Tuning a helical minibinder against an archaeal HPt domain protein

The starting design is a 66-residue minibinder that rests its three helices against a mostly helical surface of its target, an HPt domain-containing protein from Archaea. Every structure and binding outcome here comes from prediction, and none has been measured.

Target sequence: MSDEFIKVSTQEINEEIALIKKILESCNTDSDISKNSQDIEGHIHKIKGLAPMMGKPGIGEIAALNDTLLNHIMEGQNMEGILTILTESTVFMTNSMNGHEQNTNELKQKMETNYSKYLD

Starting design: NKVYTEEQKAEIIRLFKRLKKAFADPSEEGEEESEEALLIFLDILRKASKEQAYEFLDLSYEAMTE

Predicted structure:
């Protein structure tokens, strides 16, 4: 019964991931993330709120960390390596939505190591 | 600029408690309650202002990952 509604919400998450990927395709540097941070954060924030509800808590955790970093970027902080991190995050989310088991802790720890002063 | 009142936030939190309880119940009653609560969740999200939706999604994350 709830499988149909989970399927619809899964399609919404996949659409948000695709929109982020499209933005990232136009980004070549970390500063391009800063220029696009509001649009990216909007999509990430939606994924953050939907993913745990749809049985994807690992995606939710990665999106929550991305959202925190993006909020700091929108406040004017510069984050070396953020383009790579967001790219890896969307690959993680895409693979997870396709049924491939992903190591959430590995990517989470990478962000916590790289950006510890922004992630508490 | 329209945000949720404290009364509206309390109703939303009650929805998430209902959802968590329903998701933990593997019975047919739990599955039916999960579907009903998910319909309400999606309806709230569709009708929310941009500012309300942003807050609603934060409340969703906090409630479901607690």
């Amino acid at each position: 019964m709830s499988d149909e509604f989970i399927k619809v919400s899964t399609q919404e998450i996949n659409e948000e991931i695709a929109l982020i990927k499209k933005i990232l395709e136009s980004c070549n540097t970390d500063s391009d993330i800063s220029k696009n941070s509001q649009d990216i954060e909007g999509h990430i924030h939606k994924i953050k709120g939907l993913a745990p509800m749809m049985g994807k808590p690992g995606i939710g955790e990665i999106a929550a960390l991305n959202d925190t970093l993006l909020n700091h970027i929108m406040e004017g902080q510069n984050m070396e390596g953020i383009l790579t991190i967001l790219t890896e995050s969307t690959v993680f989310m895409t693979n997870s939505m396709n049924g491939h088991e992903q190591n959430t802790n590995e990517l989470k720890q990478k962000m916590e190591t790289n950006y510890s002063k922004y992630l508490d | 600029n329209k945000v949720y009142t404290e009364e509206q936030k309390a109703e939303i939190i009650r929805l998430f408690k209902r959802l968590k309880k329903a998701f933990a119940d593997p019975s047919e009653e739990g599955e039916e309650e999960s579907e009903e609560a998910l319909l309400i969740f999606l309806d709230i999200l569709r009708k929310a202002s941009k500012e309300q939706a942003y807050e609603f999604l934060d409340l969703s994350y906090e409630a479901m990952t607690e």

The binder's first and second helices gather nonpolar side chains around target Met53, and the second also reaches target Phe5. The third helix lies along the target from Glu41 and His45 to Pro52. Each mutant is made from and compared with the reference, the best design so far, which at first is the starting design.

Leu38Gly, in the second helix, is predicted to boost binding. Leucine leans on target Met53, whereas glycine only grazes target Phe5. Binder Phe23, Leu39 and Leu42 gain contacts with target Met1, Glu4 and Val8, respectively, although binder Phe16 leaves Met53. Removing bulk may let the neighbors settle closer. This mutant becomes the reference.

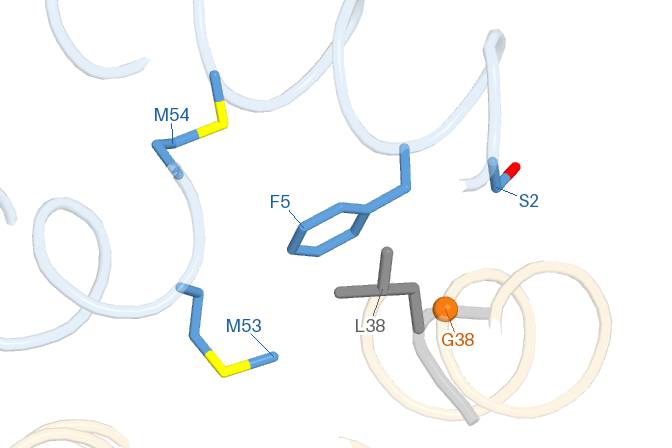
Leu38Gly, with the old side chain in gray, the new residue in orange, and target Ser2, Phe5, Met53 and Met54 in blue. Each close-up shows one of several predicted models, with close polar atoms joined by dashes; the description keeps to bonds found in a majority of the models.

Glu31Met with Asp58Trp is computed to be strongly unfavorable, and no reliable binding arrangement emerges. In the reference, binder Glu31 makes no lasting contact, while Asp58 has a hydrogen bond to target His45 and a salt bridge to target Lys48. Replacing those with a bulky ring is a plausible cause, but the edits cannot be judged separately.

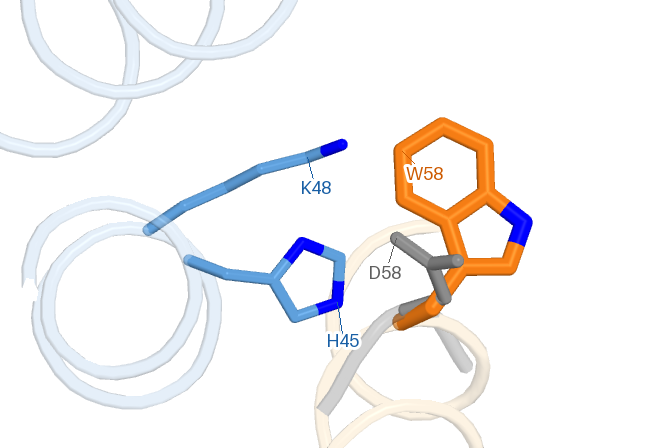
Asp58Trp overlaid on the reference pose, beside target His45 and Lys48.

Gly38Glu is predicted to be harmless but no better. Glutamate reaches target Met1 and Phe5 and hydrogen-bonds to Ser2, while binder Leu39 and Leu57 lose touch with target Glu4 and His45. The gains and losses may cancel, and glycine stays.

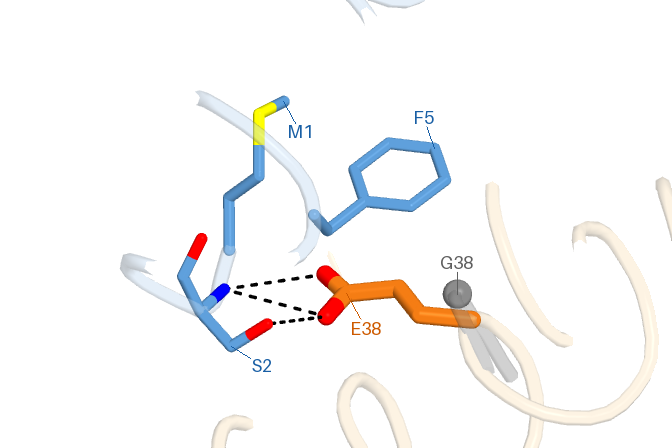
Gly38Glu near target Met1, Ser2 and Phe5.

For Tyr61Glu with Thr65Val, both in the third helix, the predicted effect is sharply negative. In the reference, the tyrosine lies across target Lys48, Pro52, Gly60 and Ala64, and the threonine meets Pro52. The mutant cannot be placed with confidence, perhaps because a charged group suits the ring's site poorly, though valine may also contribute.

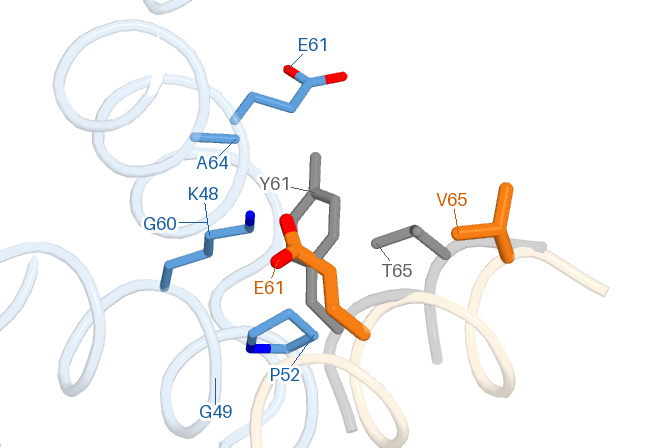
Tyr61Glu and Thr65Val overlaid on the reference pose, with target Lys48, Pro52, Gly60 and Ala64.

Tyr61Gln alone is predicted to be very harmful, again leaving the binder's placement uncertain. Glutamine is neutral, so a loss here does not require a charge. The tyrosine's broad contact with the target seems to matter.

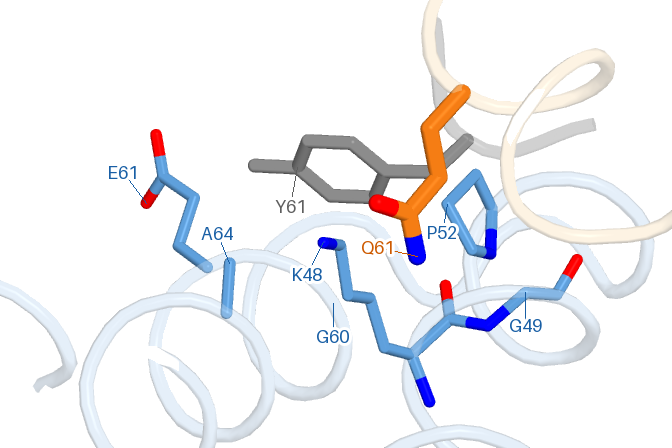
Tyr61Gln overlaid on the reference pose, among target Lys48, Pro52, Gly60 and Ala64.

Tyr61Leu is predicted to diminish binding greatly, and it too yields no dependable complex. Hydrophobic character alone is apparently insufficient. The small target residues Gly60 and Ala64 probably form a shallow surface that a flat ring covers better than a branched chain. The reference keeps Tyr61.

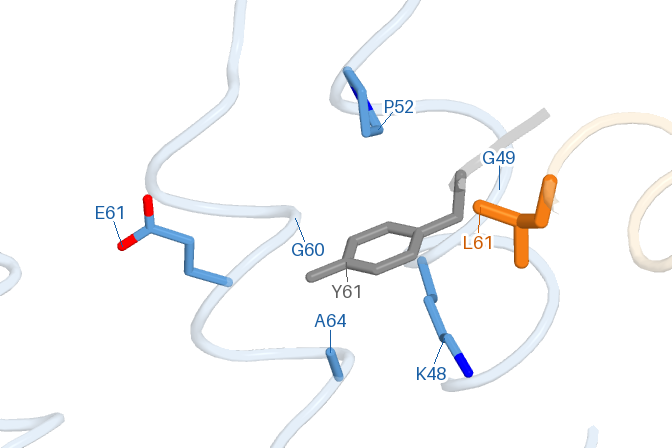
Tyr61Leu with target Lys48, Pro52, Gly60 and Ala64.

Phe41Ile, in the second helix, is computed to be neutral. Isoleucine keeps the ring's contacts with target Phe5 and Met53 but misses Leu50. Elsewhere, binder Phe16 returns to Met53 and binder Asp58 loses its hydrogen bond to target His45, among other offsetting shifts. The edit is not kept.

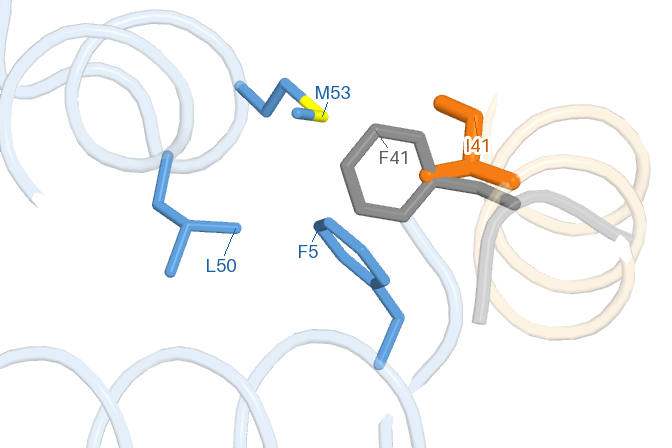
Phe41Ile facing target Phe5, Leu50 and Met53.

Phe41Leu is computed to be favorable. Leucine gives up target Phe5 and Leu50 and only brushes Met53, yet binder Phe16 regains Met53 and binder Phe23 extends to target Met54 and Gly55. The first helix may now sit better. Since isoleucine is the same size and brings no gain, shape seems to count as well as volume. Leu41 joins the reference.

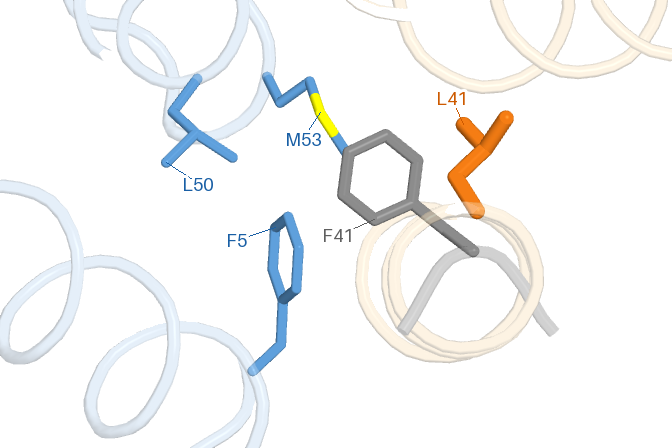
Phe41Leu facing target Phe5, Leu50 and Met53.

Next door, Leu42Val has a negative predicted effect. Leucine spans target Phe5, Val8 and Met53, while valine reaches only Phe5, and binder Leu39 slips off target Glu4. Valine is probably too short for this space, so leucine remains.

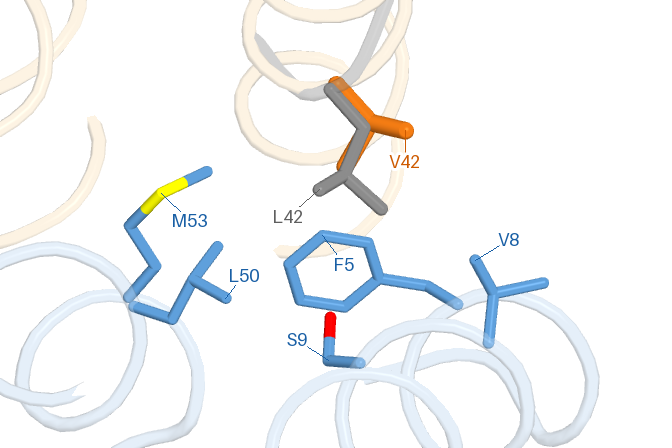
Leu42Val near target Phe5, Val8 and Met53.

Tyr54Ser, in the third helix, is predicted to diminish binding. Tyrosine both rests against and hydrogen-bonds to target Glu41 and His45. Serine scarcely reaches His45, and binder Leu57 loses that residue too. A hydroxyl seems of little use here without the ring that carries it to the target, and Tyr54 is retained.

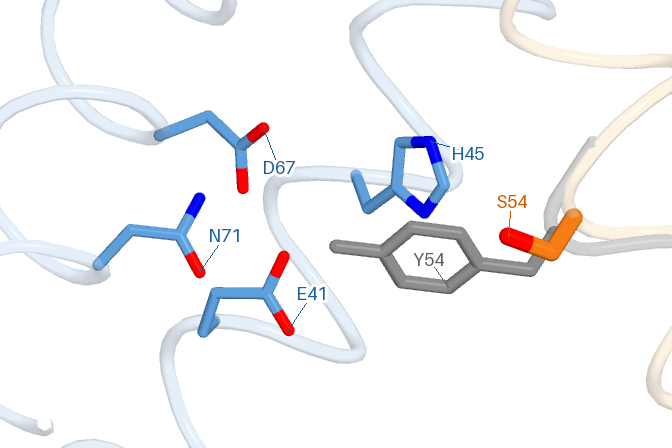
Tyr54Ser with target Glu41, His45, Asp67 and Asn71.

Met64Ile, near the binder's C-terminus, leaves predicted binding about the same. Isoleucine keeps the contact with target Pro52 and adds Met53, while binder Thr65 moves from Pro52 to target Glu61. Either nonpolar side chain appears to serve, and the reference is unchanged.

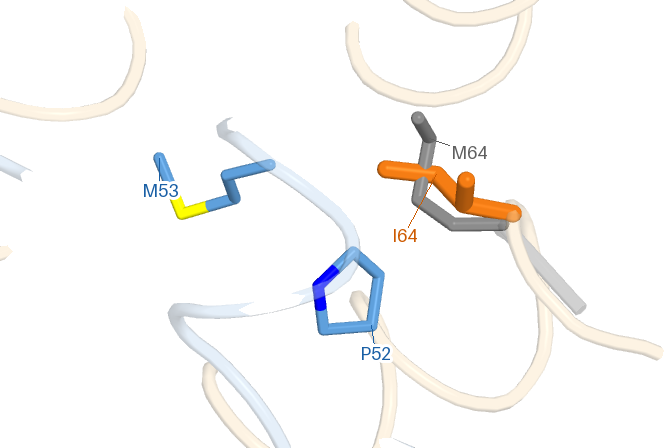
Met64Ile beside target Pro52 and Met53.

Glu35Lys with Leu42Ile is computed to be unfavorable. Lysine removes a like-charge pairing with target Glu4 but loses glutamate's hydrogen bond to the backbone of target Phe5. Isoleucine holds target Phe5 and Met53 but, like valine, misses Val8. Either loss could be responsible, and neither edit is carried forward.

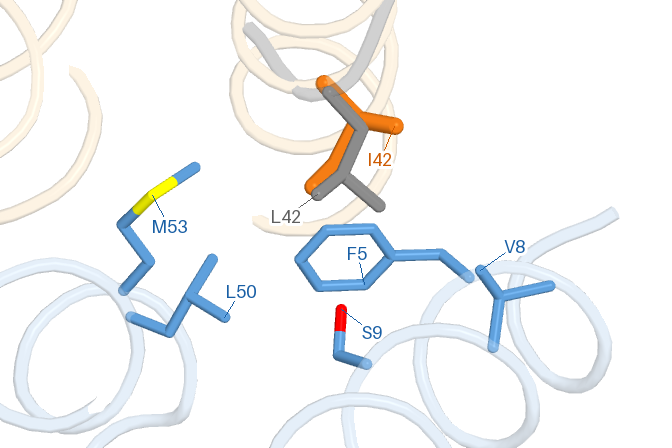
Leu42Ile near target Phe5, Val8 and Met53.

Phe23Met with Ser34Val is predicted to be helpful. In the first helix, methionine retains only target Met53 from the ring's wider contacts with Phe5 and the Met53 to Gly55 stretch. In the second, valine sits against target Phe5, which serine merely skims. Better nonpolar cover for Phe5 could explain the gain, even as binder Leu42 and Phe56 leave Met53, but neither edit is tested alone. Both enter the reference.

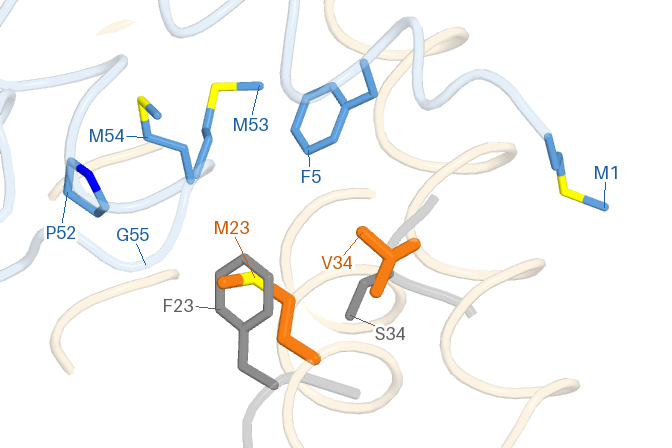
Phe23Met and Ser34Val with target Phe5, Met53, Met54 and Gly55.

The predicted effect of Val34Gln is negligible. Glutamine also lies against target Phe5, presumably through its methylene groups, so this contact does not seem to demand a fully nonpolar residue. Valine stays.

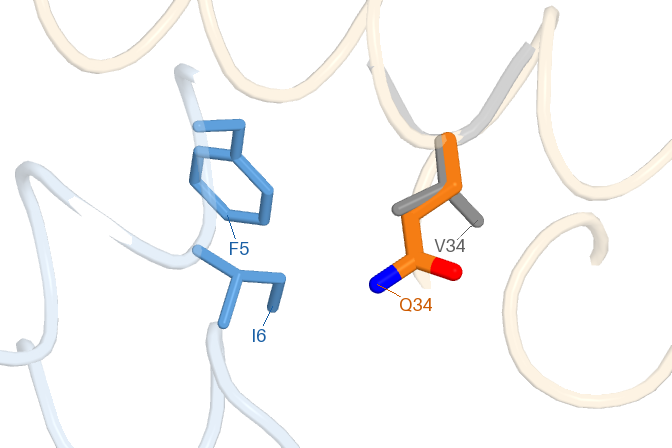
Val34Gln beside target Phe5 and Ile6.

Glu35Ser is predicted to be harmless, with no gain. Glutamate hydrogen-bonds to the backbone of target Glu4 and Phe5 but sits near Glu4's negative charge, whereas serine simply touches target Ser2. Lost bonds and relieved repulsion may balance, and the reference keeps Glu35.

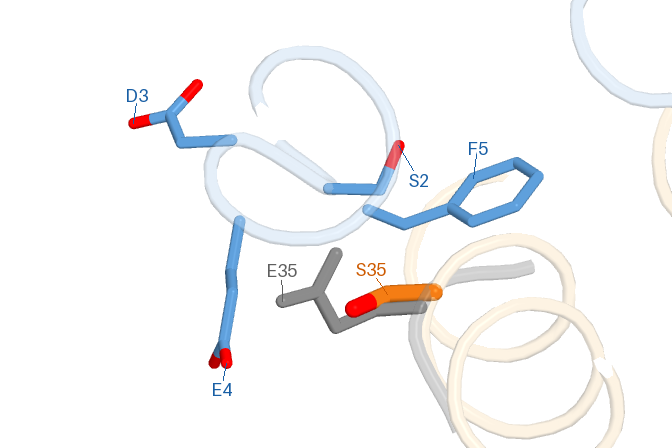
Glu35Ser near target Ser2, Asp3, Glu4 and Phe5.

Asp58Asn is computed to make little difference. The salt bridge to target Lys48 becomes a hydrogen bond, and both this side chain and that of binder Tyr54 lose their hydrogen bonds to target His45. Removing a negative charge near target Asp67 may compensate. Aspartate is retained.

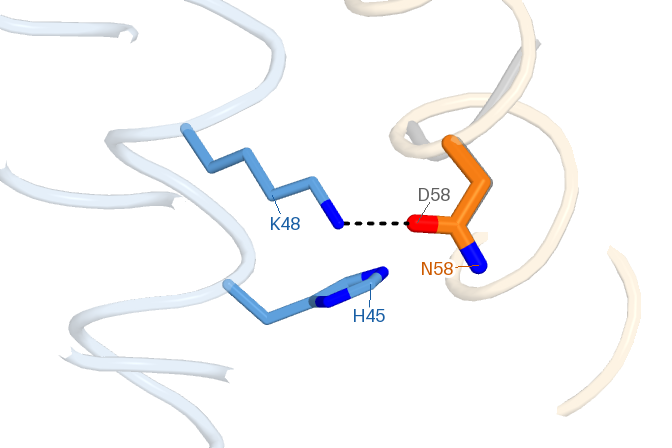
Asp58Asn beside target His45 and Lys48.

Leu19Val, in the first helix, is predicted to be harmful. Leucine bridges target Phe5 and Met53, while valine makes no persistent contact. Binder Leu41 also leaves Met53, although binder Met64 picks it up. The shorter side chain probably lacks the reach, so Leu19 stays.

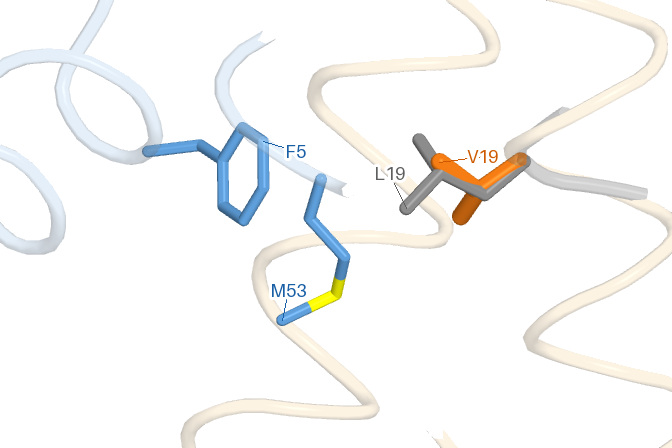
Leu19Val facing target Phe5 and Met53.

The best design overall carries Phe23Met, Ser34Val, Leu38Gly and Phe41Leu. Its interface is modelled with confidence, and it is predicted to bind far better than the starting design.

Final design: NKVYTEEQKAEIIRLFKRLKKAMADPSEEGEEEVEEAGLILLDILRKASKEQAYEFLDLSYEAMTE

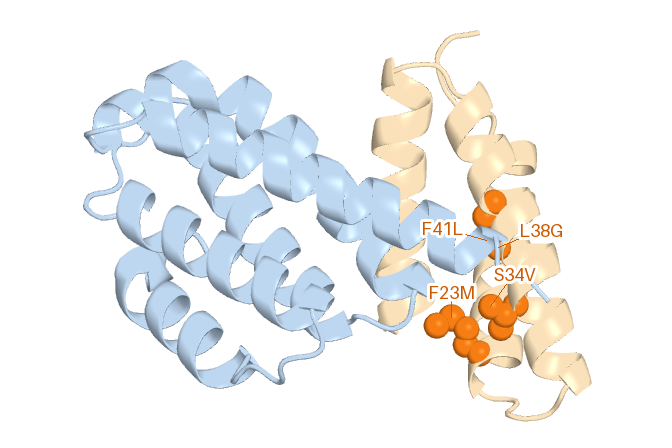
The final complex, with the target in pale blue, the binder in pale orange and the side chains that differ from the start as orange spheres.

Against this target, the predictions favor a nonpolar cluster around target Phe5, Val8 and Met53, supplied by binder Phe16, Leu19, Met23, Val34, Leu39, Leu41 and Leu42. Binder positions 19 and 42 appear to need leucine's reach, so shortening them is best avoided. More bulk is not always preferred, however: glycine outperforms leucine at 38, where glutamate also serves, and leucine outperforms phenylalanine at 41.

On the binder's third helix, the predictions favor keeping Tyr61 over target Lys48, Gly60 and Ala64, and Tyr54 against target Glu41 and His45. Position 58 suits a small polar partner for target Lys48, either aspartate or asparagine, while positions 34, 35 and 64 allow some variety. The edits to avoid most are nonaromatic replacements of Tyr61 and, less certainly, a bulky ring at 58.